# Tuning a minibinder against ribosome-binding factor A

The target, bacterial ribosome-binding factor A: MKNIRRLRLEAFIRRSVEGQLVMMDDPDLRLLTVTRIDLSNDTRLAKVYVSSLSSDESGQKALMAALSRASGKFQQRLAADVSMRFTPLLSFHFDQGFVKGTQVVELLTELEKNEKKDPADS

The starting design, a 64-residue minibinder with three helices: SLSYEEKLLNAAFVLHYKFLMENARAAGFSEEELARYEARIRREMAKHKGFDKALFERILAFLQ

In silico complex, binder last:
């Protein structure tokens, strides 16, 4: 069961990493988003899952190699931004489950229901 | 008629697009930089076989 401290740390890591991604010199890295953070139980390790707009498997491998080369920058920036005794060690992973669309499709379904409800009915 | 997979894919594109644009705005991108960035994102999405521009725009409008 996750507590509020873990959730806040995950959100902080996400904001730090996403803020850096959008500023990267590599234009392909700038198109990545963080889909989830997986903290270890002791919060010393953070798996950062990323998704890209590329559907090409070789392109995805190139992106992960570029992220690996840049990982020290993300680690140093996170360490500088964190006012804690330790900084979680980051590792980057490609998220093949790109999609959080279940929630969005549910919202789409709800929207379609609301559009079919005539406002005059209320 | 649109399949569940098409809805799911285009919803994912909307989420990805929104996160990228939010991050760029938070990073202080100018309007010109945002326009170029958006154009690039849209070009990359358009390369996908299942991307449907009309559906994308409809979902985007709903979430705004």
């Amino acid at each position: 069961m996750k507590n509020i401290r873990r959730l806040r740390l995950e959100a902080f890591i996400r904001r730090s990493v996403e803020g850096q991604l959008v500023m990267m010199d590599d234009p392909d890295l700038r198109l990545l988003t963080v889909t989830r953070i997986d903290l270890s139980n002791d919060t010393r390790l953070a798996k950062v899952y990323v998704s890209s707009l590329s559907s090409d498997e070789s392109g995805q491998k190139a992106l992960m190699a570029a992220l690996s080369r840049a990982s020290g920058k993300f680690q140093q920036r996170l360490a500088a931004d964190v006012s804690m005794r330790f900084t979680p060690l980051l590792s980057f992973h490609f998220d093949q489950g790109f999609v959080k669309g279940t929630q969005v499709v549910e919202l789409l379904t709800e929207l379609e229901k609301n559009e079919k409800k005539d406002p005059a009915d209320s | 008629s649109l399949s569940y997979e098409e809805k799911l894919l285009n919803a994912a594109f909307v989420l990805h697009y929104k996160f990228l644009m939010e991050n760029a705005r938070a990073a202080g991108f100018s309007e010109e930089e945002l326009a170029r960035y958006e154009a690039r994102i849209r070009r990359e999405m358009a390369k996908h076989k299942g991307f449907d521009k009309a559906l994308f725009e409809r979902i985007l409008a709903f979430l705004q």

The binder's first helix runs from target E18 and V22, across L31, T33 and L53, to F98 and V104. Its second helix lies against target P27, D28, L31 and L53, while its third meets the target helix carrying L107 and L111.

All structures and binding outcomes here come from computation, and none has been measured. Each round changes binder residues in the best design so far, called the parent.

## Round 1: Y37F/E44L

Y37F/E44L is expected to be a stronger binder than the starting design. On the second helix, F37 gives up tyrosine's hydrogen bond to the backbone of target R30, keeps V22 and gains L31. L44 touches target L31 and L53, as the glutamate did. Nonpolar side chains plausibly suit this hydrophobic patch, though neither change is tested alone. The pair becomes the parent.

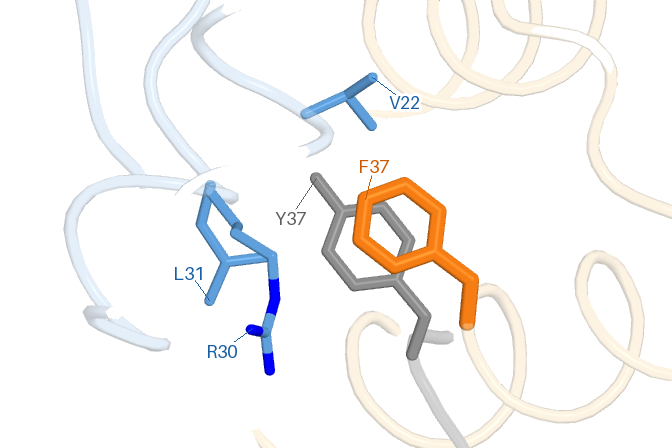
Y37F beside target V22, R30 and L31, with the old side chain in gray, the new in orange and target residues in blue. These views use one predicted model apiece and draw its polar contacts as dashes; the discussion ignores those that don't recur across predictions.

## Round 2: A12L

A12L ranks worse than the parent. On the first helix, alanine fits against target V99 and V104, whereas leucine meets G97 and F98. Binder L8 also loses target V104 and L108, suggesting that the extra bulk shifts the helix. A12 stays.

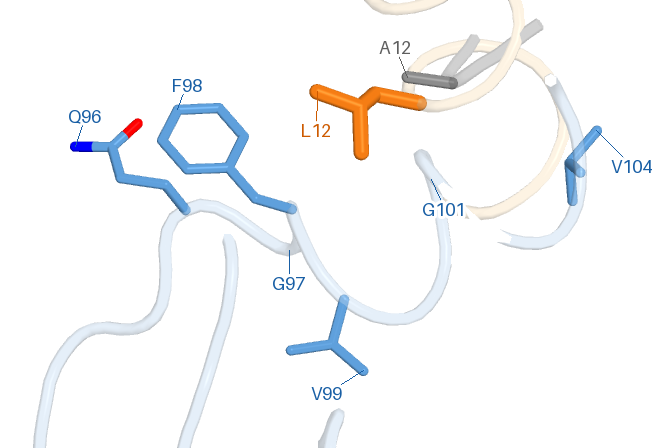
A12L with target G97, F98, V99 and V104.

## Round 3: K7F/L15F

K7F/L15F scores far below the parent and is dropped. On the first helix, F7 reaches target L108 and L111 but forfeits lysine's salt bridge to E112. L15 nestles among target F98, Q103, V104 and L107, while F15 retains only Q103. The lost charge pair, a poorly fitting ring or both could be responsible.

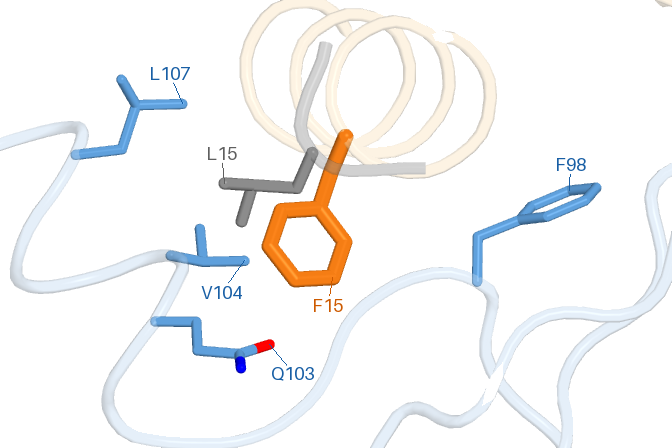
L15F with target F98, Q103, V104 and L107.

## Round 4: N23F/L44P

N23F/L44P is expected to hurt badly and is discarded. In the parent, N23 touches target E18, and L44 covers target L31 and L53. The variant has no reliable bound structure to compare. Proline may disrupt the second helix, but the phenylalanine could also contribute.

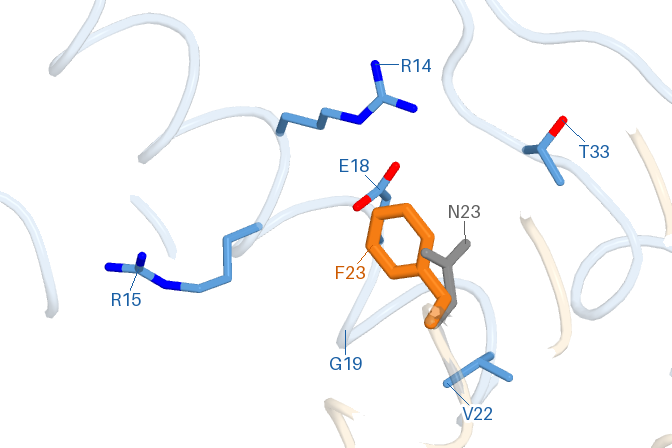
N23F laid onto the parent's pose, near target R14, E18 and V22.

## Round 5: S1T/L15Q

S1T/L15Q ranks far worse, so the parent stands. Again, the binder cannot be placed with confidence. S1, at the chain's tip, has no consistent target contact, which makes L15Q the likelier cause: it puts a polar amide where leucine meets target F98, V104 and L107.

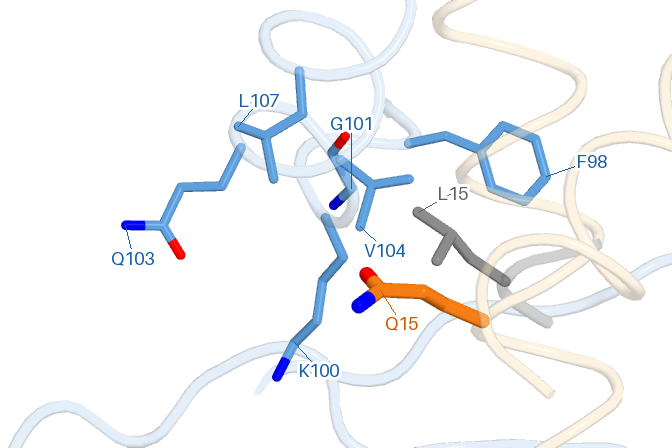
L15Q with target F98, Q103, V104 and L107.

## Round 6: A27S

A27S scores level with the parent and is not kept. Alanine, at the end of the first helix, only grazes target V22 and M23. Serine instead forms a hydrogen bond to target R15. A small polar group seems tolerated here, though the new bond brings no evident gain.

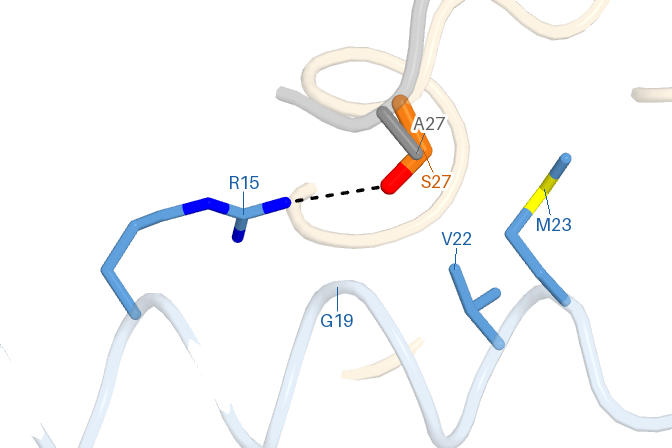
A27S with target R15, V22 and M23.

## Round 7: L8I/H16E

L8I/H16E is expected to be a weaker binder and is set aside. I8 preserves most of leucine's contacts, including target V104, V105 and L108. Midway along the same helix, H16 hydrogen-bonds to target T33 and the backbone of L31; glutamate loses both and bonds to S51. That larger rearrangement may explain the decline, although the pair is not separated.

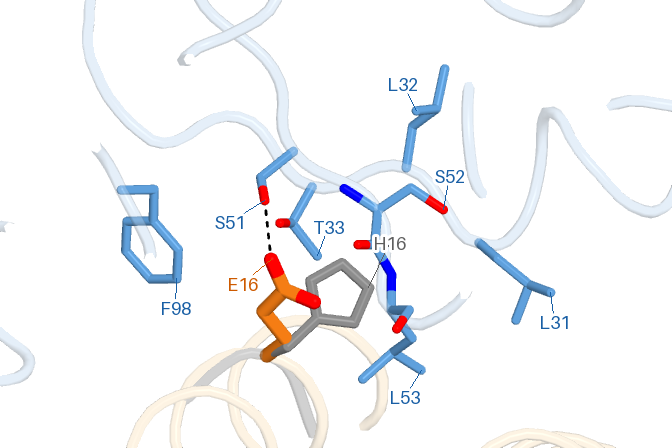
H16E with target L31, T33, S51, L53 and F98.

## Round 8: A27D

A27D scores far below the parent, which is retained. Alanine's light contact with target V22 and M23 gives way to a complex too uncertain to interpret. Since serine is tolerated, the trouble may be aspartate's greater size or its charge, near those hydrophobic residues and the target's acidic E18.

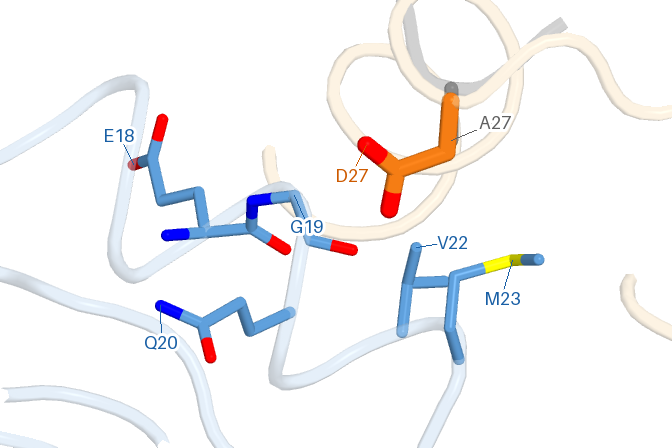
A27D laid onto the parent's pose, near target E18, V22 and M23.

## Round 9: L44E/F62H

L44E/F62H is expected to help, and it becomes the parent. Position 44 returns to glutamate, keeping target L31 but losing L53. On the third helix, H62 gives up phenylalanine's contact with target L107, still touches E110, L111 and N114, and adds a hydrogen bond to N114. A polar ring may suit this partly polar surface, but the gain belongs to the pair.

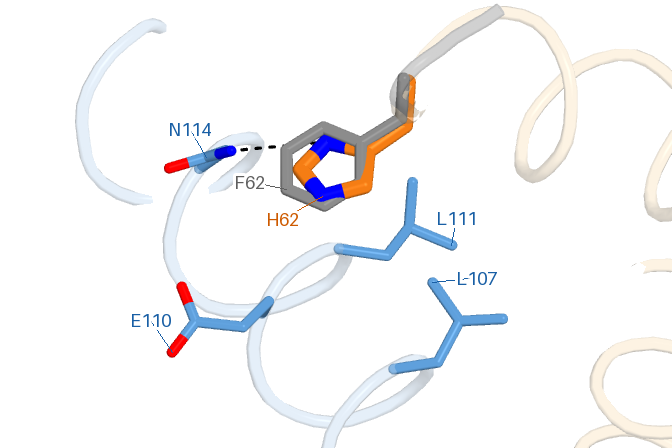
F62H with target L107, E110, L111 and N114.

## Round 10: F19R

F19R ranks better and is carried forward. On the first helix, phenylalanine rests on target T33 and F98. Arginine keeps T33, loses F98 and forms a salt bridge with target E18. It also lies against the target's positively charged R14, so the attraction to E18 appears to outweigh any repulsion.

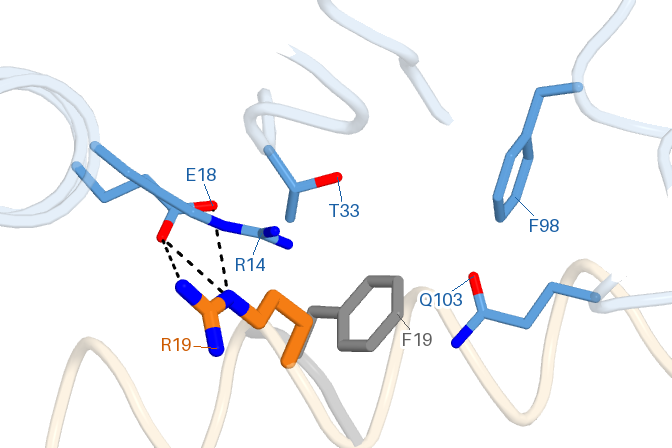
F19R with target R14, E18, T33 and F98.

## Round 11: F29M

F29M is expected to make little difference, and the parent stays. In the loop after the first helix, phenylalanine lies against target V22 and M23. Methionine only brushes these and R30, which suggests that close packing here is not critical.

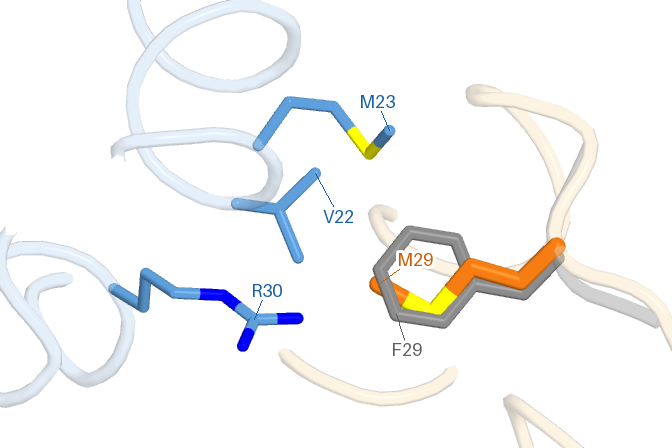
F29M with target V22, M23 and R30.

## Round 12: F13L/F29M

F13L/F29M ranks alongside the parent and is not adopted. On the first helix, L13 touches target L53 just as phenylalanine does, and this time M29 keeps full contact with target V22 and M23. Both positions seem to accept a hydrophobic side chain without a ring.

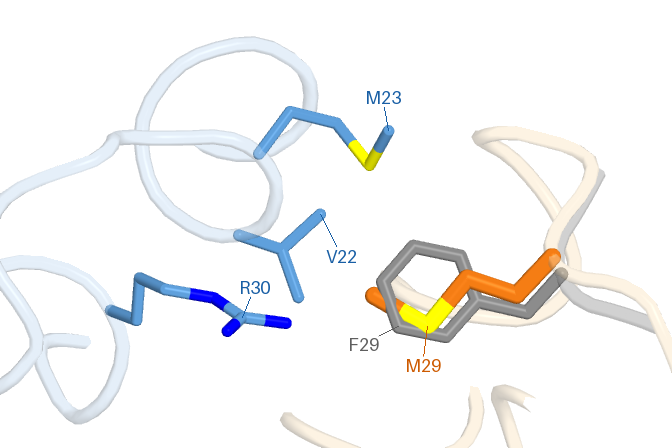
F29M, in the F13L/F29M variant, with target V22, M23 and R30.

## Round 13: I59L

I59L scores about the same as the parent, so isoleucine stays. Either side chain reaches from the third helix to target L107 and L111. Their matching size and hydrophobicity probably make them interchangeable here.

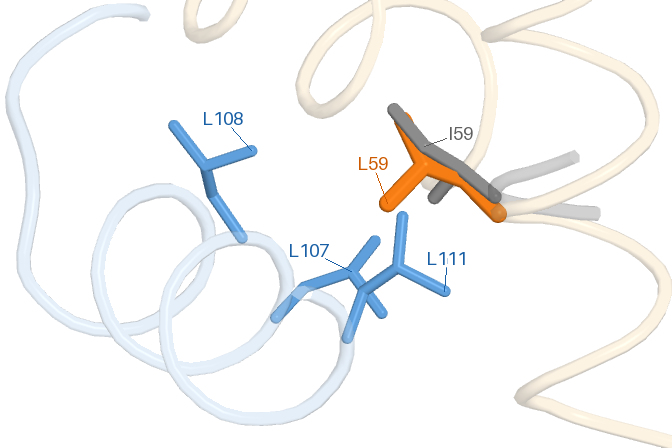
I59L with target L107, L108 and L111.

## Round 14: R19K/I59V

R19K/I59V is expected to bind about as well as the parent and does not replace it. K19 preserves the salt bridge to target E18 and the contact with T33, consistent with positive charge being the useful feature. The shorter V59 keeps target L107 and loses L111, with no apparent cost to the pair.

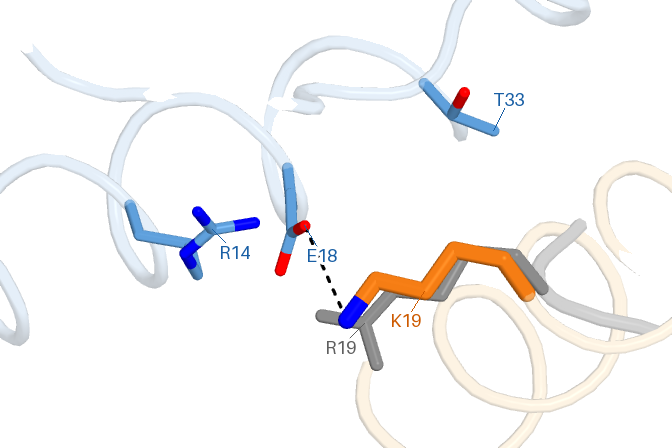
R19K with target R14, E18 and T33.

## Round 15: F13W/R58I

F13W/R58I leaves the ranking essentially unchanged and is not kept. The larger W13 still meets target L53. On the third helix, R58 only skims target L111, E115 and S122, and isoleucine skims L111 alone, so there is probably little to lose.

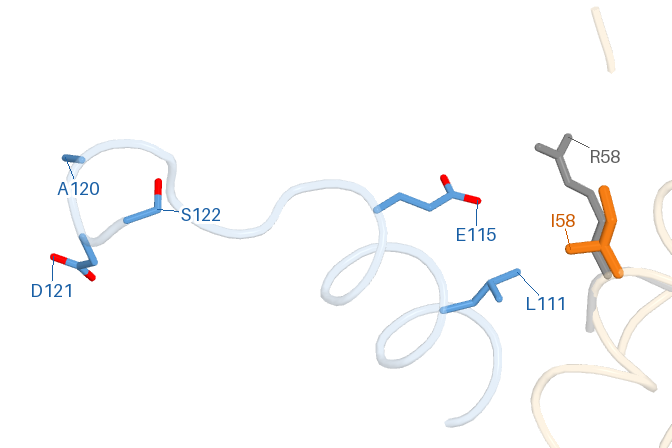
R58I with target L111, E115 and S122.

## Round 16: A27W/H62L

A27W/H62L is expected to be a much weaker binder, and the parent remains. W27 moves from alanine's partner, target M23, to G19 and V22. L62 touches target L107 and L111 but loses the hydrogen bond to N114. Far from position 27, binder L8 loses target V104 and L108. Bulk at 27 may displace the first helix, though either change could be costly.

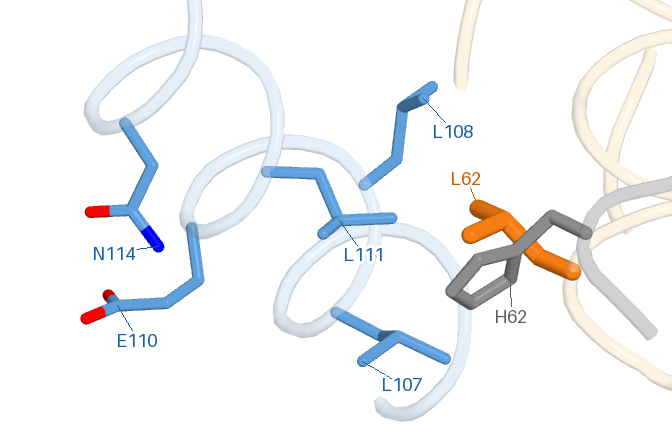
H62L with target L107, E110, L111 and N114.

## Round 17: F13L/R58Y

F13L/R58Y scores on a par with the parent and is not taken up. L13 again holds target L53, while Y58 settles against target L111, which arginine hardly reaches. That added packing brings no clear predicted benefit.

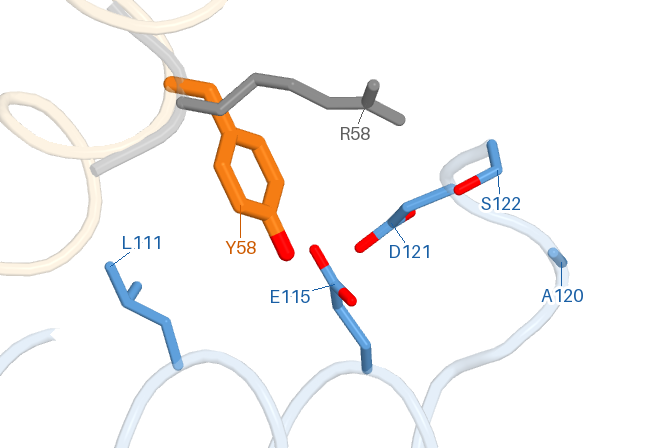
R58Y with target L111, E115 and S122.

## The best design and what the target wants

The best design is the parent from round 10: SLSYEEKLLNAAFVLHYKRLMENARAAGFSEEELARFEARIRREMAKHKGFDKALFERILAHLQ

It differs from the start by F19R/Y37F/F62H, ranks far better, and has a confidently predicted interface.

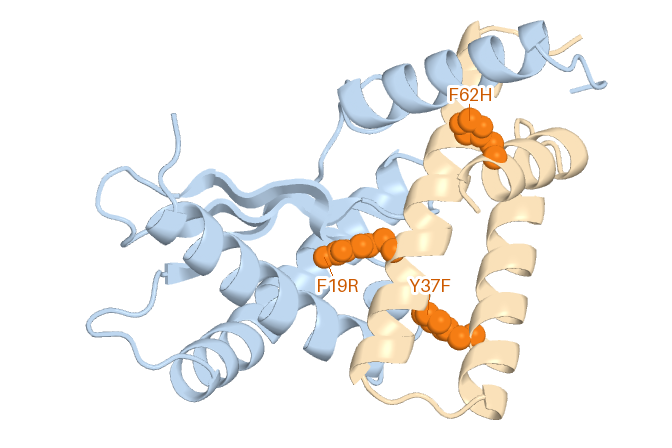
The final complex, with the target in pale blue, the binder in pale orange and the side chains that differ from the start as orange spheres.

The predictions favor a closely fitted first helix. Against the target's F98 to L108 stretch, that means hydrophobic L8, a small A12 and leucine at 15. H16 supplies hydrogen bonds around target L31 and T33, and position 19 favors a long, positive side chain facing target E18.

On the other helices, the favored design places F37 against target V22 and L31, retains R40's salt bridge to target D28, and offers H62 as a hydrogen-bonding partner for target N114. The evidence for F37 and H62 comes only from paired changes, and R40 is never varied. Binder positions 13, 29 and 59 accept the hydrophobic alternatives tried, and 58 is similarly tolerant.

The clearest things to avoid are leucine at 12 and aspartate at 27, where small side chains are preferred. Paired changes also caution against an aromatic or polar residue at 15, glutamate at 16, tryptophan at 27 and proline within the second helix.